Target, a putative LysR-like transcriptional regulator from Gammaproteobacteria (possibly a single domain): MMKIEPSILPSLAWFALIVRAGSFSRAASEMGITRAALSQNLKSLEERLNTKLIYRTTRNMSLTEEGQRLYEVLVSALGQIDDALKDVGDTQLEPTGLLRINSSRVG

Starting design, a 63-residue minibinder: SSESEELLAELADMAEEIEEFLEEFENNPEPTEEERRRARAMLKIKEVLEKIYDVLEEIKENQ

Predicted starting complex, target first:
Amino acid sequence: MMKIEPSILPSLAWFALIVRAGSFSRAASEMGITRAALSQNLKSLEERLNTKLIYRTTRNMSLTEEGQRLYEVLVSALGQIDDALKDVGDTQLEPTGLLRINSSRVG
Amino acid sequence: SSESEELLAELADMAEEIEEFLEEFENNPEPTEEERRRARAMLKIKEVLEKIYDVLEEIKENQ
């Protein structure tokens, strides 16, 4: 029996998407959620890690050293997952950042 | 224990669930093609979770 609890993985994926998009507004638009929800999710992740990942002003955002280190791993991680799923002969990952193992049997 | 240990535990739990799946696969002497593909994908995902675990542990150590 396989059980995956995605509470940490969605938060990490959302962080990676913010960084890739370069702005909270763009990332939120791509994910179909509000900017406030995205910001709240990041803040919760930073509290759980007891560290800052993103420095944010009213006009700018930039990565902390920890944020840079984490992002470098996550970029590679998402690519490796995508490659593994392609090797099964199936779907590209959705940019929503939701880790989903495609369990459907395709003919 | 710190707040960050809960995050590490979540990742470890996910990796353990995948490991249980992979053990079932290894105990099957006649896996289907579909089962082999799924096992390969799950192994890659486990490896990715372990990399994420390692970097979060480093961040925790460095503050």
């Amino acid at each position: 029996m396989m059980k995956i609890e995605p509470s940490i993985l969605p938060s990490l994926a959302w962080f990676a998407l913010i960084v890739r998009a370069g702005s909270f507004s763009r990332a939120a638009s791509e994910m179909g959620i509000t900017r406030a929800a995205l910001s709240q999710n990041l803040k919760s992740l930073e509290e759980r890690l007891n560290t800052k990942l993103i420095y944010r002003t009213t006009r700018n955002m930039s990565l902390t050293e920890e944020g840079q280190r984490l992002y470098e791993v996550l970029v590679s991680a998402l690519g490796q997952i995508d490659d593994a799923l392609k090797d099964v002969g199936d779907t590209q990952l959705e940019p929503t950042g939701l880790l989903r193992i495609n369990s459907s049997r395709v003919g | 224990s710190s707040e960050s240990e809960e995050l590490l535990a979540e990742l470890a739990d996910m990796a353990e669930e995948i490991e249980e799946f992979l053990e079932e696969f290894e105990n099957n002497p006649e896996p289907t093609e579909e089962e082999r593909r799924r096992a390969r994908a799950m192994l890659k995902i486990k490896e990715v979770l372990e990399k994420i675990y390692d970097v979060l542990e480093e961040i925790k150590e460095n503050q």

The site is a largely helical, hydrophobic surface bordered by polar residues. The binder's first helix lies against target Ile8, Leu9, Arg48 and Leu49, and its second runs along the target from Glu66 to Ala84. All structures and binding effects described here are predicted by computation, not measured in a laboratory. Each trial alters the working design, the best so far, and is compared with it.

Trial 1 puts leucine in place of binder Val48, which rests on target Ala77, Gln80 and Ile81, and methionine in place of Val55, which touches target Leu70 and Val73. The pair is computed to be strongly unfavorable, and no reliable complex emerges. The longer side chains may crowd the target helix, but either could be responsible.

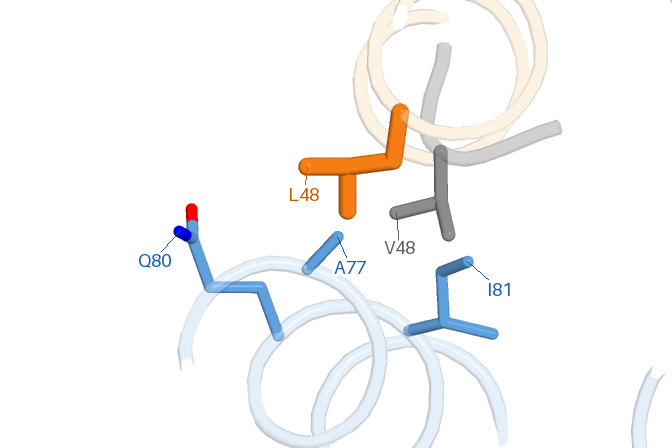
Leucine in place of Val48 near target Ala77, Gln80 and Ile81, with the old side chain gray, the new one orange and target residues blue. Only one of the repeated predictions is pictured each time, with dashes for its possible hydrogen bonds; the text follows the consensus of the predictions, so the two can differ.

Trial 2 tests phenylalanine in place of binder Leu49, a neighbor of target Leu9. It ranks far lower. The ring still meets Leu9, but despite new contacts elsewhere, binder Lys44 loses target Ala84 and binder Leu56 loses target Leu70. The added bulk probably shifts the second helix.

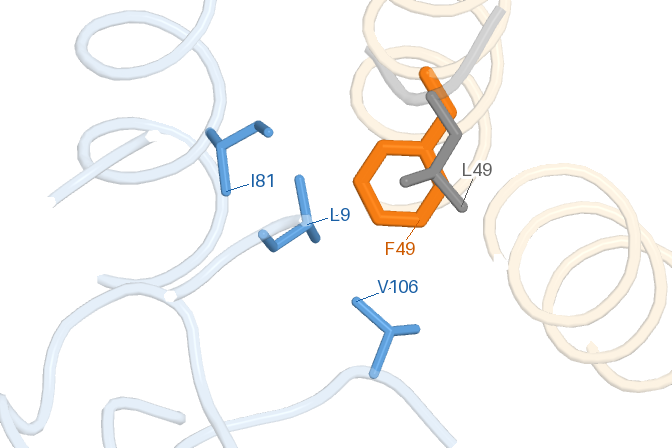
Phenylalanine in place of binder Leu49, with target Leu9, Ile81 and Val106.

Trial 3 introduces lysine in place of binder Glu57, which has no lasting contact with the target. The change is computed to be favorable and enters the working design. The lysine makes no steady contact either, while binder Glu10 gains target Ser7 and Met14 loses target Ile8. These shifts do not explain the gain, though the reversal may ease charge repulsion within this acidic binder.

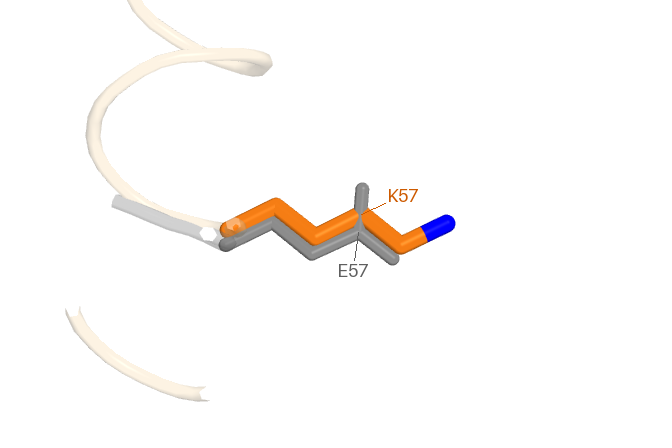
Lysine in place of Glu57, with no target residue near enough to draw.

In trial 4, leucine stands in place of binder Ile45, which lies against target Ile81 and Leu85. The variant ranks much lower, and its placement becomes uncertain. The two side chains are isomers, so this patch appears sensitive to where the branch falls.

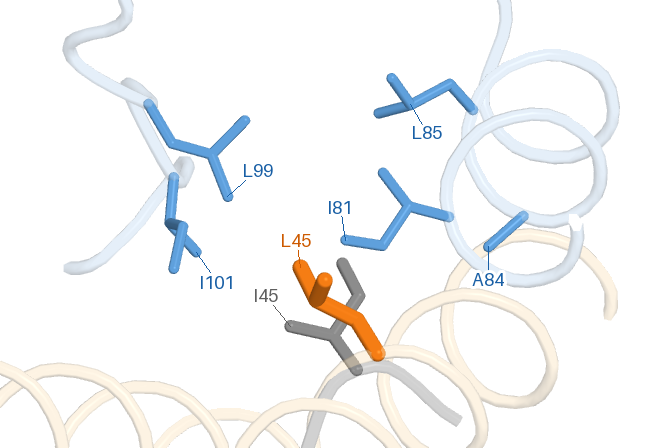
Leucine in place of Ile45, with target Ile81, Ala84, Leu85, Leu99 and Ile101.

Trial 5 places tyrosine at both binder Glu10 and Met14. The glutamate touches target Ser7 and Ile8, hydrogen-bonds to the Ile8 backbone and forms a salt bridge with target Arg48; the methionine touches target Leu9. The result is computed to be highly unfavorable, with no dependable binding pose. Loss of the charge pair, the bulk of the rings, or both could account for it.

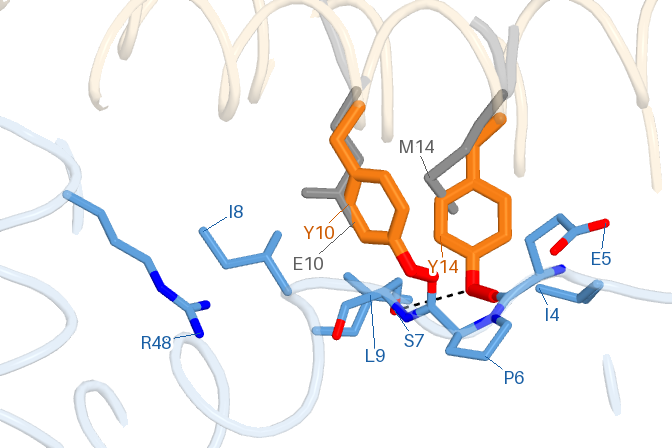
Tyrosines in place of Glu10 and Met14, near target Ser7, Ile8, Leu9 and Arg48.

Trial 6 uses glutamine in place of binder Glu17, which does not consistently touch the target. The ranking is essentially unchanged, and the working design stays as it is. Glutamine also remains free of the target, suggesting that this charge matters little.

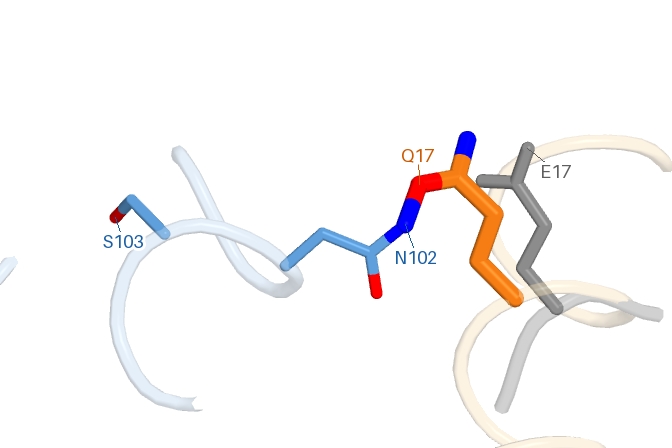
Glutamine in place of Glu17, with target Asn102 and Ser103.

Trial 7 combines aspartate in place of binder Glu3, which touches target Arg48, with isoleucine in place of Leu7, which contacts target Ile8, Arg48 and Leu49. The pair is computed to be neutral and is not kept. Both new residues retain their partners, presumably because charge and hydrophobic character are preserved.

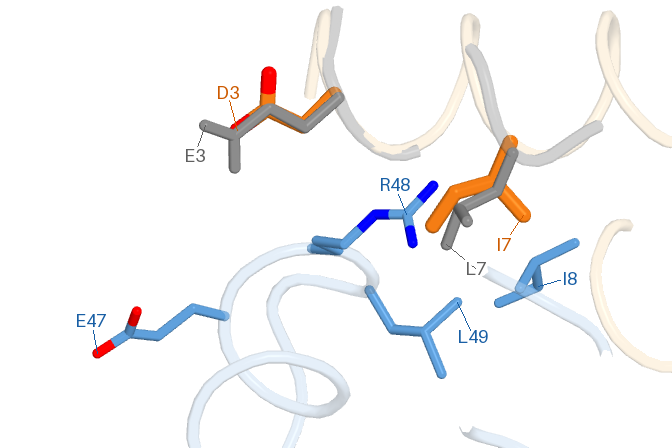
Aspartate in place of Glu3 and isoleucine in place of Leu7, with target Ile8, Glu47, Arg48 and Leu49.

Trial 8 puts isoleucine in place of both binder Val55, on target Leu70 and Val73, and Lys60, which has no steady partner. The variant ranks higher and becomes the working design. Ile55 adds target Arg69 to its contacts, and Ile60 reaches target Leu49. Binder Leu56 also gains target Leu12 and Glu58 pairs with target Arg69, although Glu3 and Gln63 lose contacts. Broader hydrophobic coverage is the likely benefit, but it cannot be assigned to either change alone.

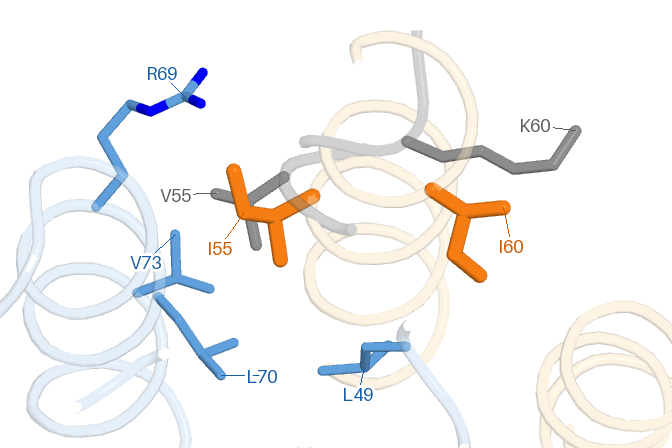
Isoleucines in place of Val55 and Lys60, with target Leu49, Arg69, Leu70 and Val73.

Trial 9 has methionine in place of binder Leu56, which sits among target Ile8, Leu12, Leu49 and Leu70, and threonine in place of Ile59, which touches target Thr51 and Glu66. Together they rank far lower, leaving no trustworthy model of the complex. Methionine is longer and more flexible, threonine smaller and more polar, and either might disturb the packing.

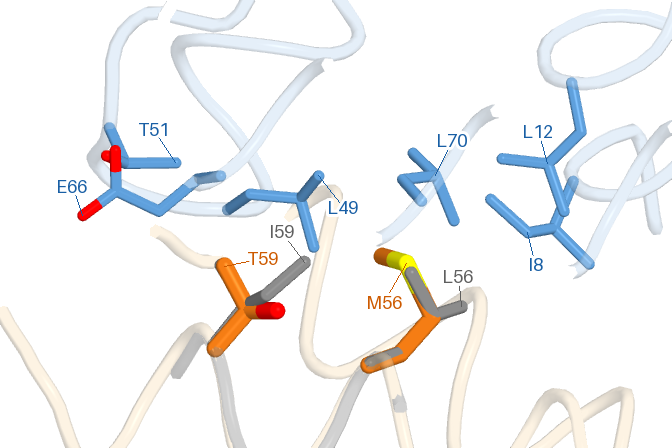
Methionine in place of Leu56 and threonine in place of Ile59, overlaid on the earlier pose, with target Ile8, Leu12, Leu49, Thr51, Glu66 and Leu70.

Trial 10 sets proline in place of binder Ile55, which spans target Arg69, Leu70 and Val73. This is computed to be very unfavorable. Proline keeps only Val73, binder Ile52 trades target Ala77 for Val73, and the salt bridge from binder Glu58 disappears. Lacking a backbone amide hydrogen, proline probably distorts the helix as well as covering less surface.

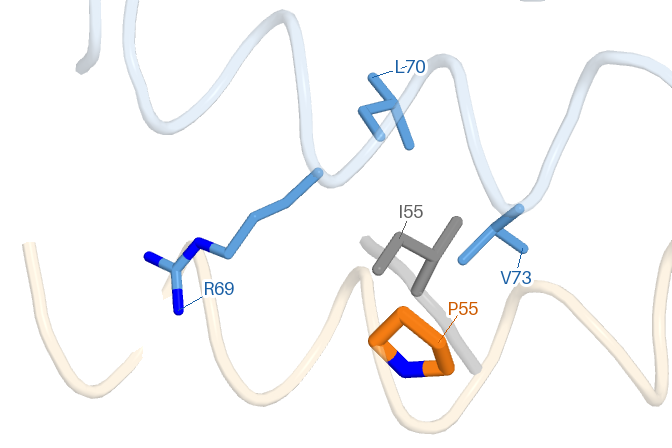
Proline in place of Ile55, with target Arg69, Leu70 and Val73.

Trial 11 examines tyrosine in place of binder Leu56, in the cluster of target Ile8, Leu12, Leu49 and Leu70. The design ranks much lower and cannot be positioned with confidence. A large ring with a polar tip is probably hard to bury among these aliphatic residues.

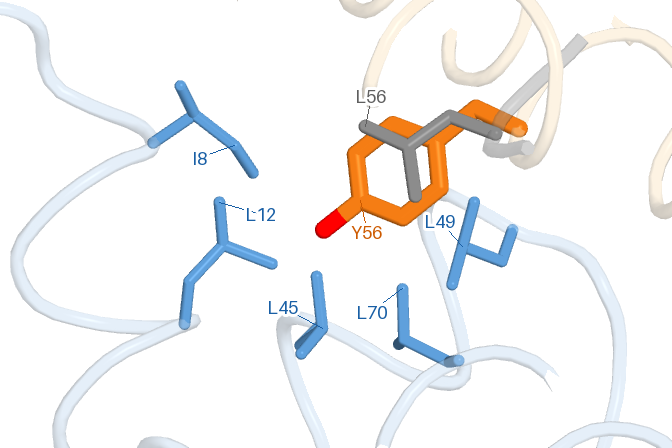
Tyrosine in place of Leu56, with target Ile8, Leu12, Leu45, Leu49 and Leu70.

Trial 12 puts tyrosine in place of binder Ile59, beside target Thr51 and Glu66. The change is computed to be strongly unfavorable, and no convincing pose is found. The position may need a compact hydrophobic side chain, a reading that also fits the earlier pair containing threonine.

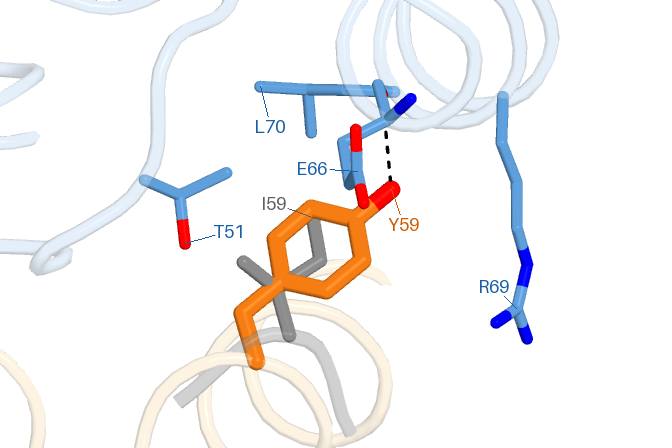
Tyrosine in place of Ile59, with target Thr51, Glu66, Arg69 and Leu70.

Trial 13 tests alanine in place of binder Val48, against target Ala77, Gln80 and Ile81. It ranks higher and is carried forward. Alanine keeps the same partners, and binder Lys44 and Lys51 gain hydrogen bonds to target Gln80, while Ile45 loses target Leu99. The smaller side chain may let the helices settle closer, consistent with the poor result of the pair containing leucine here.

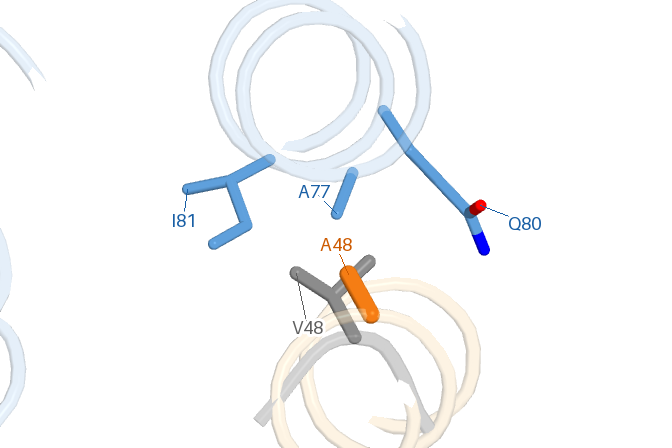
Alanine in place of Val48, with target Ala77, Gln80 and Ile81.

Trial 14 introduces valine in place of binder Leu56, now touching target Leu12, Leu49 and Leu70. The ranking holds about level, so leucine stays. Valine only grazes target Leu49 and Leu70, but binder Ile59 gains Leu70 and may compensate. This spot seems to tolerate lost volume better than added bulk.

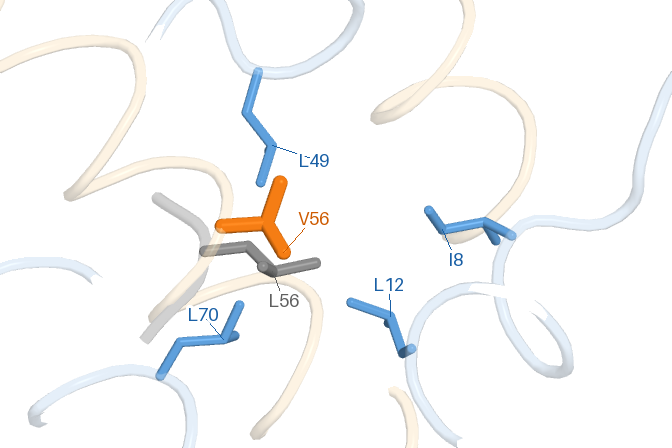
Valine in place of Leu56, with target Ile8, Leu12, Leu49 and Leu70.

Trial 15 has methionine in place of binder Glu3, which lightly brushes target Glu47 and Arg48. The change is computed to be neutral and is not adopted. Methionine rests more fully on both, but contact at this polar edge apparently adds little.

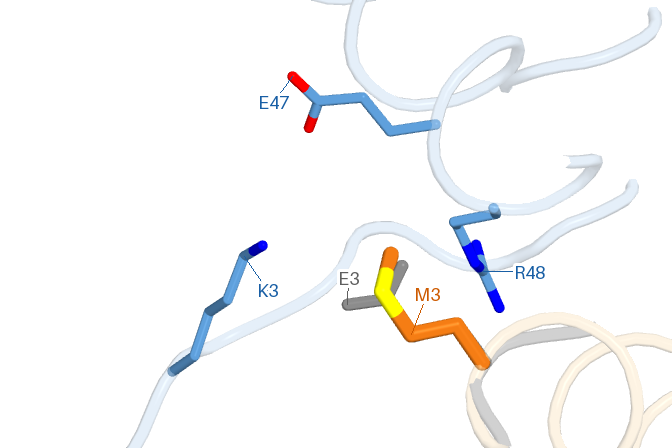
Methionine in place of Glu3, with target Lys3, Glu47 and Arg48.

Trial 16 uses serine in place of binder Glu58, the salt-bridge partner of target Arg69. It ranks about the same, and glutamate is retained. Serine hydrogen-bonds to Arg69 and binder Ile59 gains target Leu70, which may offset the lost charge pair.

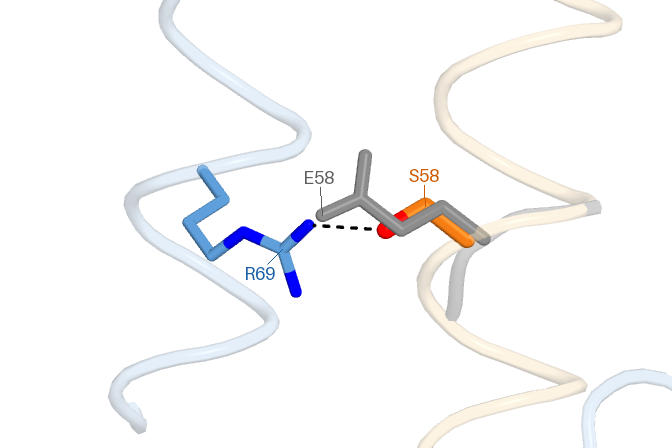
Serine in place of Glu58, with target Arg69.

The best design, from trial 13, carries Ala48, Ile55, Lys57 and Ile60. It ranks far higher than the starting design, and its interface is predicted with confidence.

Final design: SSESEELLAELADMAEEIEEFLEEFENNPEPTEEERRRARAMLKIKEALEKIYDILKEIIENQ

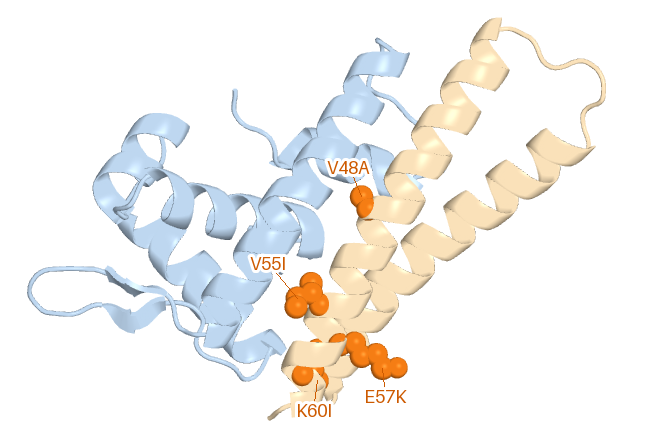
The final complex, with the target pale blue, the binder pale orange and side chains that differ from the start as orange spheres.

For this target, the predictions favor an intact second helix with a closely fitted aliphatic face. On the binder, that means isoleucine at 45 against target Ile81, small alanine at 48 against target Ala77 and Gln80, and leucine at 49 against target Leu9. Ile52, never varied, covers target Leu74 and Ala77. Farther along, they favor leucine or valine at 56 and isoleucine at 55, 59 and 60, around target Leu49, Thr51, Leu70 and Val73, although the gain from 55 and 60 is seen only jointly.

On the first helix, they support leucine or isoleucine at 7 and keeping Glu10 and Met14 beside target Ile8, Leu9 and Arg48. Lysine is preferred to glutamate at 57, outside the interface, while positions 3, 17 and 58 accept the alternatives tried. The predictions disfavor aromatic rings at 49, 56 and 59, paired tyrosines at 10 and 14, leucine at 45 and proline at 55.